Q: A lone tryptophan sits near the tail of the target, a helix-turn-helix protein from Bacillus. What faces it?

The target sequence: MIDIEKYLVERIAERCKKLRLDLGIPMEKISDKSAVSRIENMKIPKSGNFITETVVMDYVNLFDKSLEEIIFGGWANAQVPF

The starting 84-residue minibinder: SALSEEVIDAAIFAIVREAAREFIEENPDDTNPEDLGRVVLRKLRRNFGGDDDDDDDSDIGRFLIRLLGLVAARRYEEFRRARR

Structure prediction before any mutation:
Amino acid sequence: MIDIEKYLVERIAERCKKLRLDLGIPMEKISDKSAVSRIENMKIPKSGNFITETVVMDYVNLFDKSLEEIIFGGWANAQVPF
Amino acid sequence: SALSEEVIDAAIFAIVREAAREFIEENPDDTNPEDLGRVVLRKLRRNFGGDDDDDDDSDIGRFLIRLLGLVAARRYEEFRRARR
């Protein structure tokens, strides 16, 4: 039995952080520093206007990675069709 | 844990793909990514032993619904274009 919500959030946070640290750039290069810190530390606040998936898309756009790579890891790079 | 990340990630990908395909077949006029994301997250919870009544309105739940809905909607659109 796996807590799938916790698993996914942890993997997404780890992959986003690894992308940033591998290039040695600060959080504010990706997006708002506080928002980046929240994603990388799995602190997703219950905010009325906070759009957390947008921050993940900032990683996608900056690092030219697919959303699938961040969510599913290296397995998504096998380009398995839907 | 007995399961590797590679195995878990492959299972998640397969479940998301199948859930998206099923949702779109059953609900062709519903283009709201959040509806898709809710179905995807519910299927993921069921496959990994979670409770179907888990809170979709939690901070974590809303984040995952939106992100999974986005990725599933993008993969379906790419698939339909490829089948053209």

A: The binder's first helix, one of three. Every structure and change in binding here is a computational prediction, unconfirmed by measurement. Each trial makes replacements in the template, meaning the best binder so far.

Q: Is Ile8Val + Phe63Trp + Arg74Val + Arg75Glu an upgrade over the starting template?

A: No, it's a predicted sideways move. In the third helix, Trp63 keeps most of phenylalanine's contacts, including target Val9, Ile12 and Ile39. Glu75 turns a salt bridge with target Glu68 into a like-charge pairing, with no evident net cost.

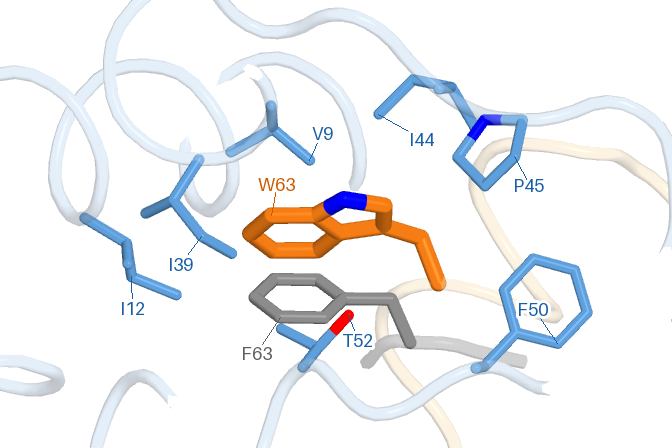
Phe63Trp near target Val9, Ile12 and Ile39, with the old side chain gray, the new one orange and target residues blue. Here and below, any dashes link polar atoms that lie close in one sampled model; the text goes by what most predictions agree on, which may be fewer bonds.

Q: How would Leu67Ile + Arg74Gln change the interaction?

A: It likely wouldn't, by prediction. Ile67, similarly sized and nonpolar, keeps leucine's contacts with target Glu53, Val56, Leu67 and Ile71. Position 74 only grazes the target either way.

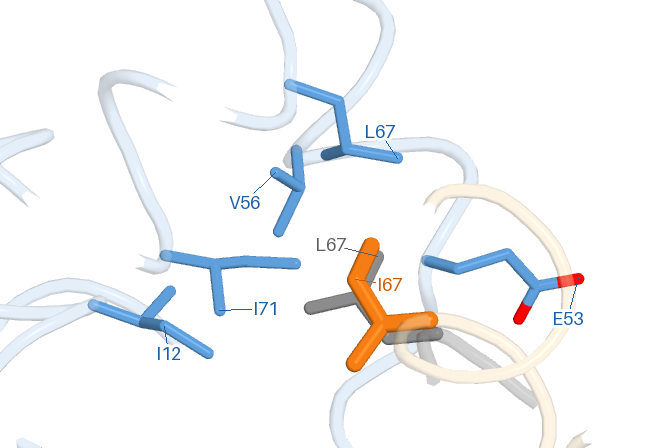
Leu67Ile near target Val56, Leu67 and Ile71.

Q: Is Phe63Leu + Leu68Gln + Arg74Thr + Arg75Tyr affinity-enhancing, affinity-reducing or neutral?

A: Strongly affinity-reducing, as modelled, with no reliable placement of the binder. Removing Phe63's ring from its hydrophobic pocket or making position 68 polar might contribute, but the cause is unresolved.

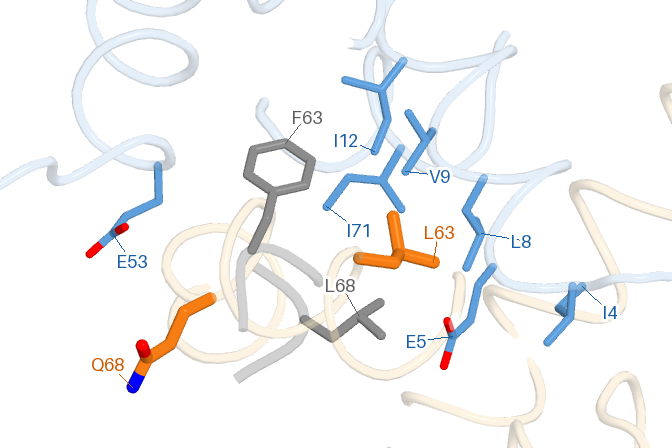
Phe63Leu + Leu68Gln laid onto the template's pose, near target Leu8, Val9, Ile12 and Ile71.

Q: Is Phe48Tyr + Ile60Val + Leu67Tyr + Val71Ala an upgrade?

A: No, it's a predicted downgrade. Tyr67 hydrogen-bonds to target Glu53 but leaves Val56 and Ile71, while the smaller Ala71 loses target Leu67 and Ile71. Position 48 also loses its backbone hydrogen bond to target Ile2. Thinner hydrophobic packing may be responsible.

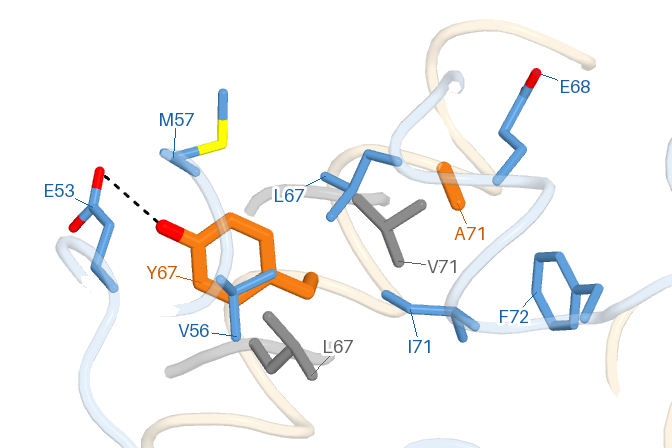
Leu67Tyr + Val71Ala near target Glu53, Val56, Leu67 and Ile71.

Q: What would Phe48Pro + Tyr76Phe do to the interaction?

A: Probably nothing, in the model. Proline gives up the second helix's Phe48 contacts with target Ile2 and Ile4, backbone hydrogen bond included, so these seem dispensable. Position 76 stays off the interface.

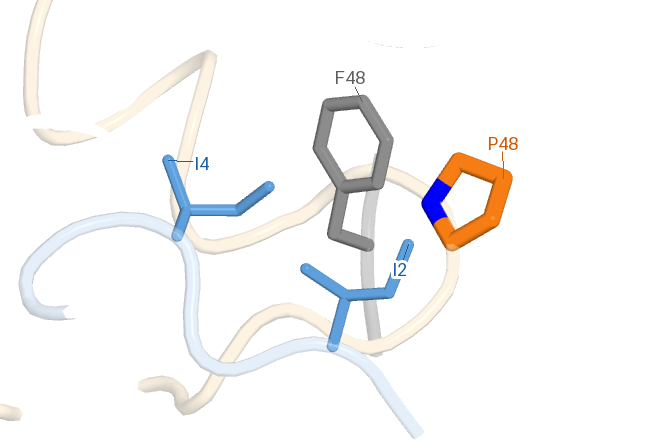
Phe48Pro near target Ile2 and Ile4.

Q: How should Glu5Gln + Arg17Leu be classified?

A: Neutral for predicted affinity. In the first helix, Gln5 loses the salt bridge to target Arg11 but also escapes target Glu14's like charge, which may compensate. Leu17 drops arginine's contacts with target Pro81 and Phe82.

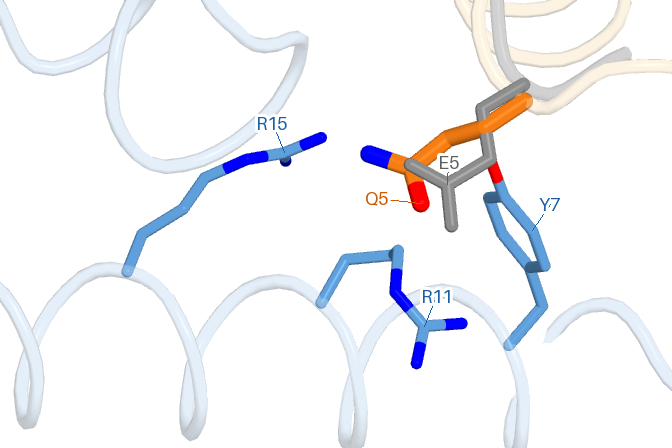
Glu5Gln near target Tyr7, Arg11 and Arg15.

Q: Is Ile12Tyr + Tyr76Phe an upgrade?

A: No, a computed downgrade. Tyr12 keeps isoleucine's neighbors, target Ile4, Tyr7, Leu8 and Phe72, and adds a hydrogen bond to target Ile71's backbone, so the contacts don't explain it. Since Tyr76Phe was tolerated earlier, a bulky, polar-tipped ring at 12 is the likelier problem.

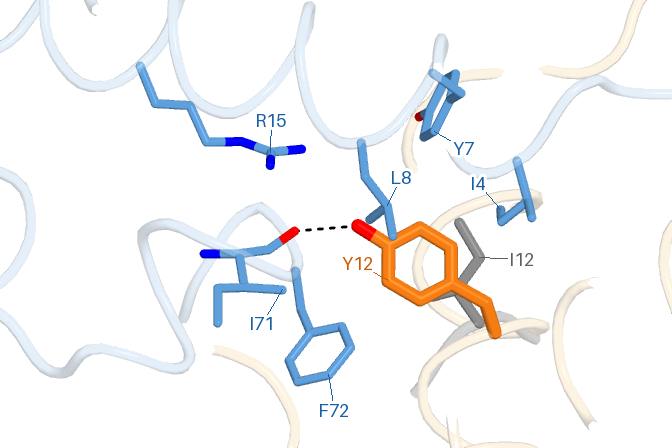
Ile12Tyr among target Ile4, Tyr7, Leu8, Ile71 and Phe72.

Q: How would Leu44Asn + Ile60Met change the interaction?

A: No real change is expected. Asn44 only brushes target Ile4, where leucine rested, and position 60 moves from target Ile44 to Glu5 and Val9.

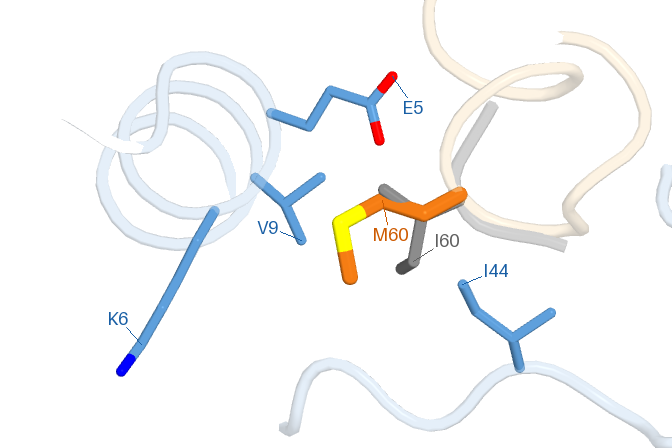
Ile60Met near target Glu5, Val9 and Ile44.

Q: Which class fits Phe13Tyr + Asp59Met?

A: Neutral, as predicted. Tyr13 adds hydrogen bonds to the backbone of target Val80 and Phe82 but leaves the tryptophan, target Trp75. Met59 trades a hydrogen bond to target Lys46's backbone for packing along that loop.

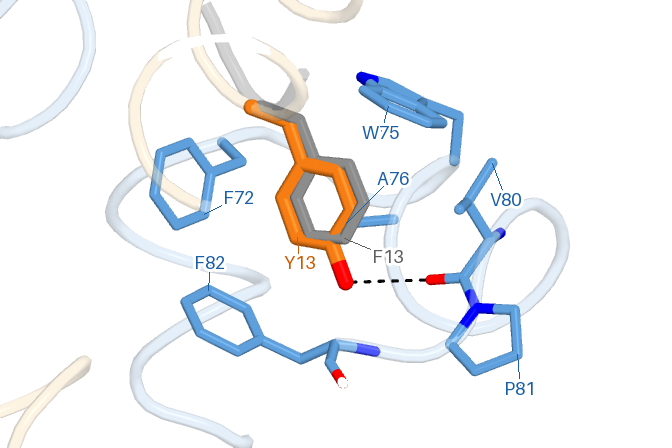
Phe13Tyr near target Phe72, Trp75, Val80 and Phe82.

Q: Is Asp9Lys + Ile12Glu + Arg17Lys + Phe48Val an upgrade?

A: No, it's a large predicted downgrade. Lys9 loses aspartate's salt bridge to target Arg15 and hydrogen bond to Tyr7. Glu12 brings charge to a hydrophobic site and retains only target Phe72. Either could hurt, though positions 17 and 48 lose hydrogen bonds too.

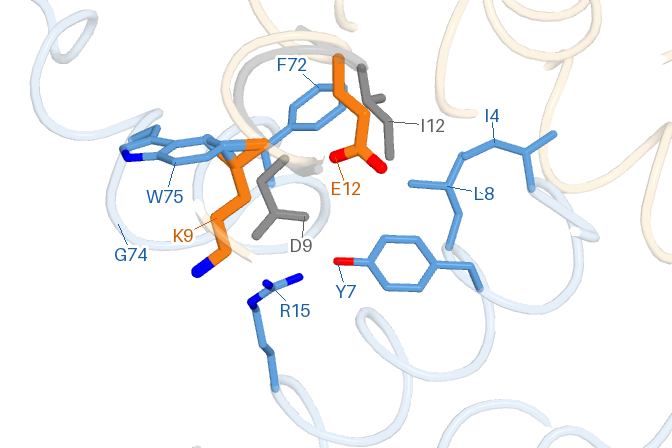
Ile12Glu + Asp9Lys near target Tyr7, Leu8, Arg15 and Phe72.

Q: How would Ile8Leu + Arg45Met + Ile60Thr + Leu67Phe change the interaction?

A: The model says it would weaken it. Met45 forfeits a salt bridge with target Glu5, Thr60 leaves target Ile44, and Phe67 trades target Glu53 for Ile12. Leu8 keeps its partners. As with Tyr67, a ring may fit poorly, but that isn't isolated.

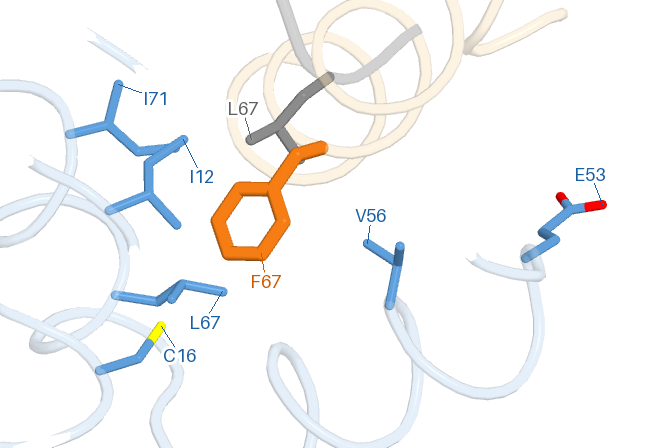
Leu67Phe near target Ile12, Val56, Leu67 and Ile71.

Q: How is Glu5Asn + Ile8Val + Phe13Tyr + Arg66Leu classified?

A: Affinity-enhancing, by prediction, and it becomes the template. Asn5 leaves target Arg11 and Glu14 to hydrogen-bond with Tyr7, which Val8 still touches. Tyr13 bonds to target Val80's backbone. Leu66 keeps target Glu53 and adds Val56, plausibly extending the hydrophobic face. Val8 and Tyr13 appeared in neutral trials, hinting at Asn5 or Leu66, but the credit stays shared.

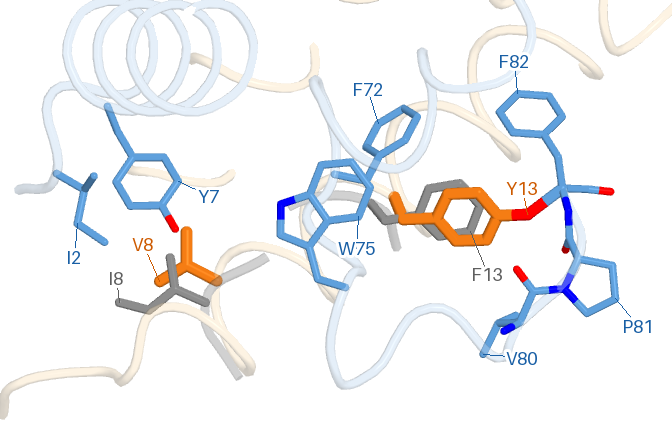
Phe13Tyr + Ile8Val near target Ile2, Tyr7, Phe72 and Val80.

Q: Is Arg17Leu + Arg75Ala an upgrade over this template?

A: No, the predicted move is sideways. Leu17 lets go of target Phe82, and Ala75 swaps contacts with target Glu68 and Phe82 for Phe72. Neither arginine appears essential.

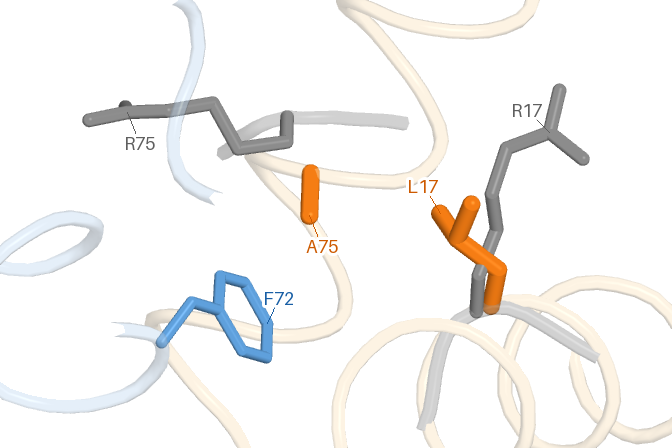
Arg75Ala + Arg17Leu with target Phe72, the old binder laid onto the new pose.

Q: How would Ala10Arg + Arg75Leu change the interaction?

A: It is predicted to strengthen it, and both replacements enter the template. Arg10 reaches target Trp75, where this template's alanine made no steady contact; arginine's flat, charged end suits aromatic rings. Leu75 loses the salt bridge but lies against target Glu68 and Phe72. Binder Arg74 gains a hydrogen bond to target Asp64's backbone, but that also happened in the preceding neutral trial. The new side-chain contacts are thus likelier causes, though neither is tested alone.

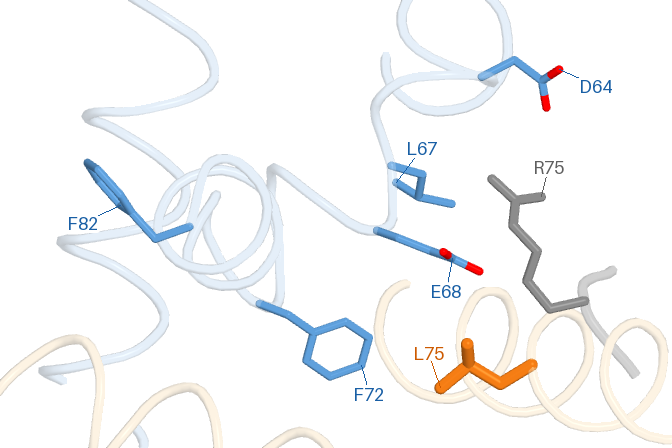
Arg75Leu near target Glu68 and Phe72.

Q: Which class fits Asp9Leu + Leu41Phe + Phe48Tyr + Leu75Glu?

A: Sharply affinity-reducing in the prediction, which finds no trustworthy pose. Leucine cannot supply Asp9's bonds to target Tyr7 and Arg15, and glutamate would bring like charge toward target Glu68. Glu75 was tolerated on the starting template, so suspicion leans toward position 9.

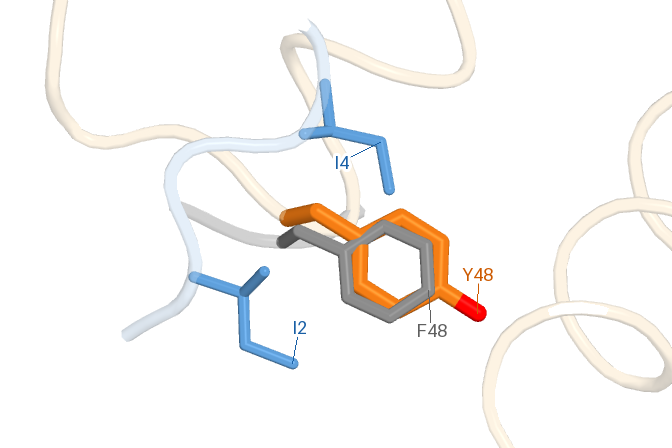
Phe48Tyr laid onto the template's pose, near target Ile2 and Ile4.

Q: Is Val8Ile + Asp9Gly + Ser58Asn + Leu67Phe an upgrade?

A: No, it's a steep computed downgrade. Gly9 loses the bonds to target Tyr7 and Arg15, and glycine tends to loosen helices. Asn58, in a loop, leaves target Lys46, Phe67 loses target Val56, and Ile8 keeps its partners. Positions 9 and 67 are recurring suspects.

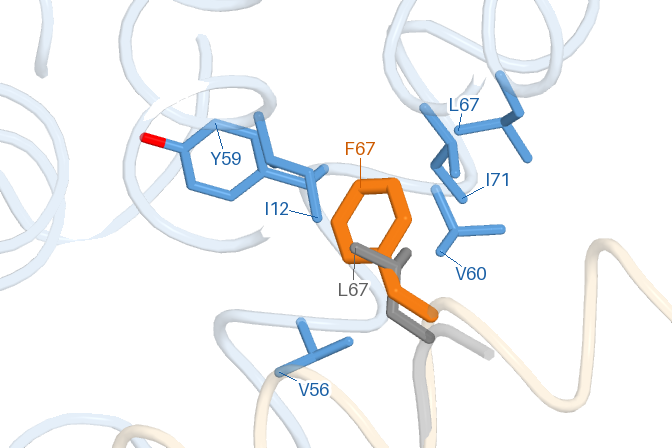
Leu67Phe near target Ile12, Val56, Leu67 and Ile71.

Q: How would Ala14Gln + Leu70Arg change the interaction?

A: It would weaken it, as modelled. Arg70 gains a salt bridge with target Glu53 and keeps Met57, but trades Val60 for target Leu67. Position 14 stays clear of the target, so the likelier cost is charge on a nonpolar patch.

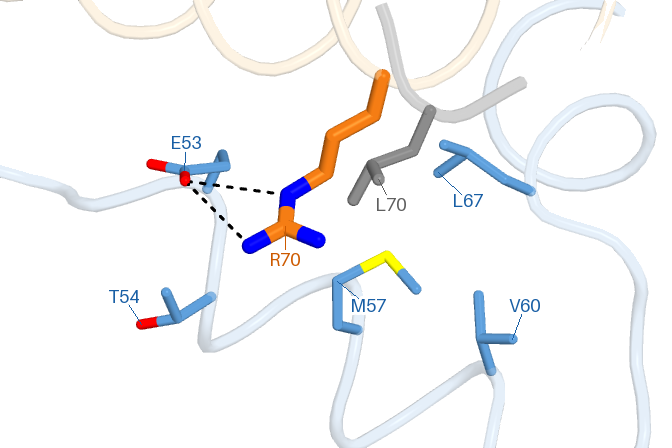
Leu70Arg near target Glu53, Met57, Val60 and Leu67.

Q: How is Asp9Trp + Leu44Met + Leu66Arg + Arg74Tyr classified?

A: Heavily affinity-reducing by prediction, with the binder's position uncertain. Tryptophan and tyrosine cannot make the template's salt bridges to target Arg15 and Asp64, and Arg66 reverses an adopted replacement. Their separate effects are unknown.

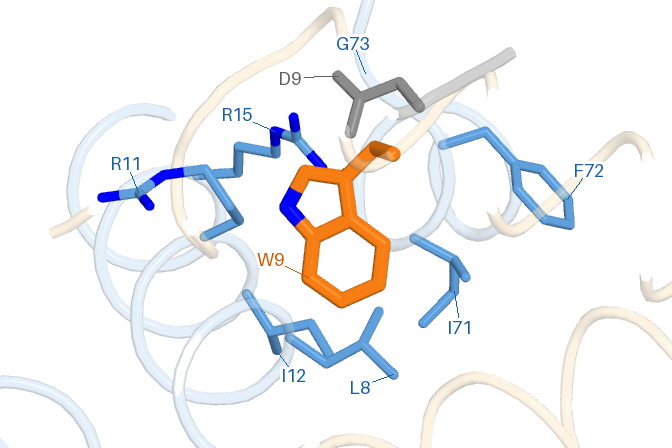
Asp9Trp laid onto the template's pose, near target Arg11, Arg15 and Phe72.

Q: Is Phe48Val + Asp59Asn + Arg62Asn + Arg74Asn an upgrade?

A: No, it's a large predicted downgrade. Asn62 loses hydrogen bonds to target Gly48 and Asn49, Asn74 loses target Asp64, and Val48 loses its backbone bond to target Ile2. Asn59 shifts along the target's loop from Asn49 and Ile51 toward Pro45 and Lys46, forming new hydrogen bonds. Asparagine may be too short to substitute for those arginines.

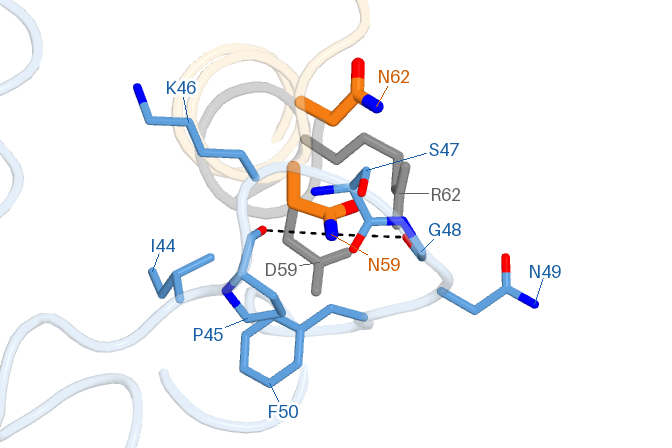
Asp59Asn + Arg62Asn beside the target's loop from Ile44 to Phe50.

Q: Which design is best overall?

A: The one carrying Glu5Asn + Ile8Val + Ala10Arg + Phe13Tyr + Arg66Leu + Arg75Leu. It has a confidently modelled interface and far better predicted binding than the start.

Its sequence: SALSNEVVDRAIYAIVREAAREFIEENPDDTNPEDLGRVVLRKLRRNFGGDDDDDDDSDIGRFLILLLGLVAARLYEEFRRARR

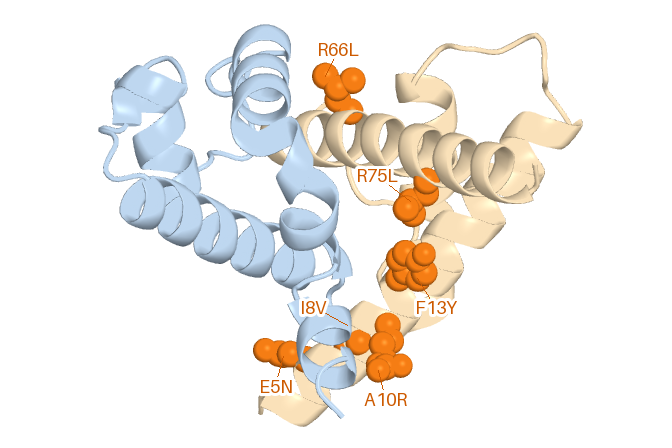
The final complex, target pale blue and binder pale orange, with side chains that differ from the start as orange spheres.

Q: What does this target want from a binder?

A: The predictions favor a broad hydrophobic face with polar anchors, though most evidence comes from combined replacements. On the first helix, they favor aspartate at 9 for target Tyr7 and Arg15, as every variant replacing it fares far worse. They also favor isoleucine at 12 beside target Leu8 and Phe72, with Asn5 against target Tyr7, and Arg10 and Tyr13 against target Trp75.

On the third helix, they favor an aromatic at 63 for target Ile12 and Ile39, and aliphatic side chains at 66, 67, 70, 71 and 75, covering the surface from target Val56 to Phe72. Arg62 and Arg74 appear worth keeping in the final design, while positions 17 and 48 look more forgiving.

The predictions discourage tyrosine or glutamate at 12, rings at 67 and arginine at 70. An added hydrogen bond or salt bridge at those hydrophobic positions does not appear to repay the loss of a well-fitting nonpolar side chain.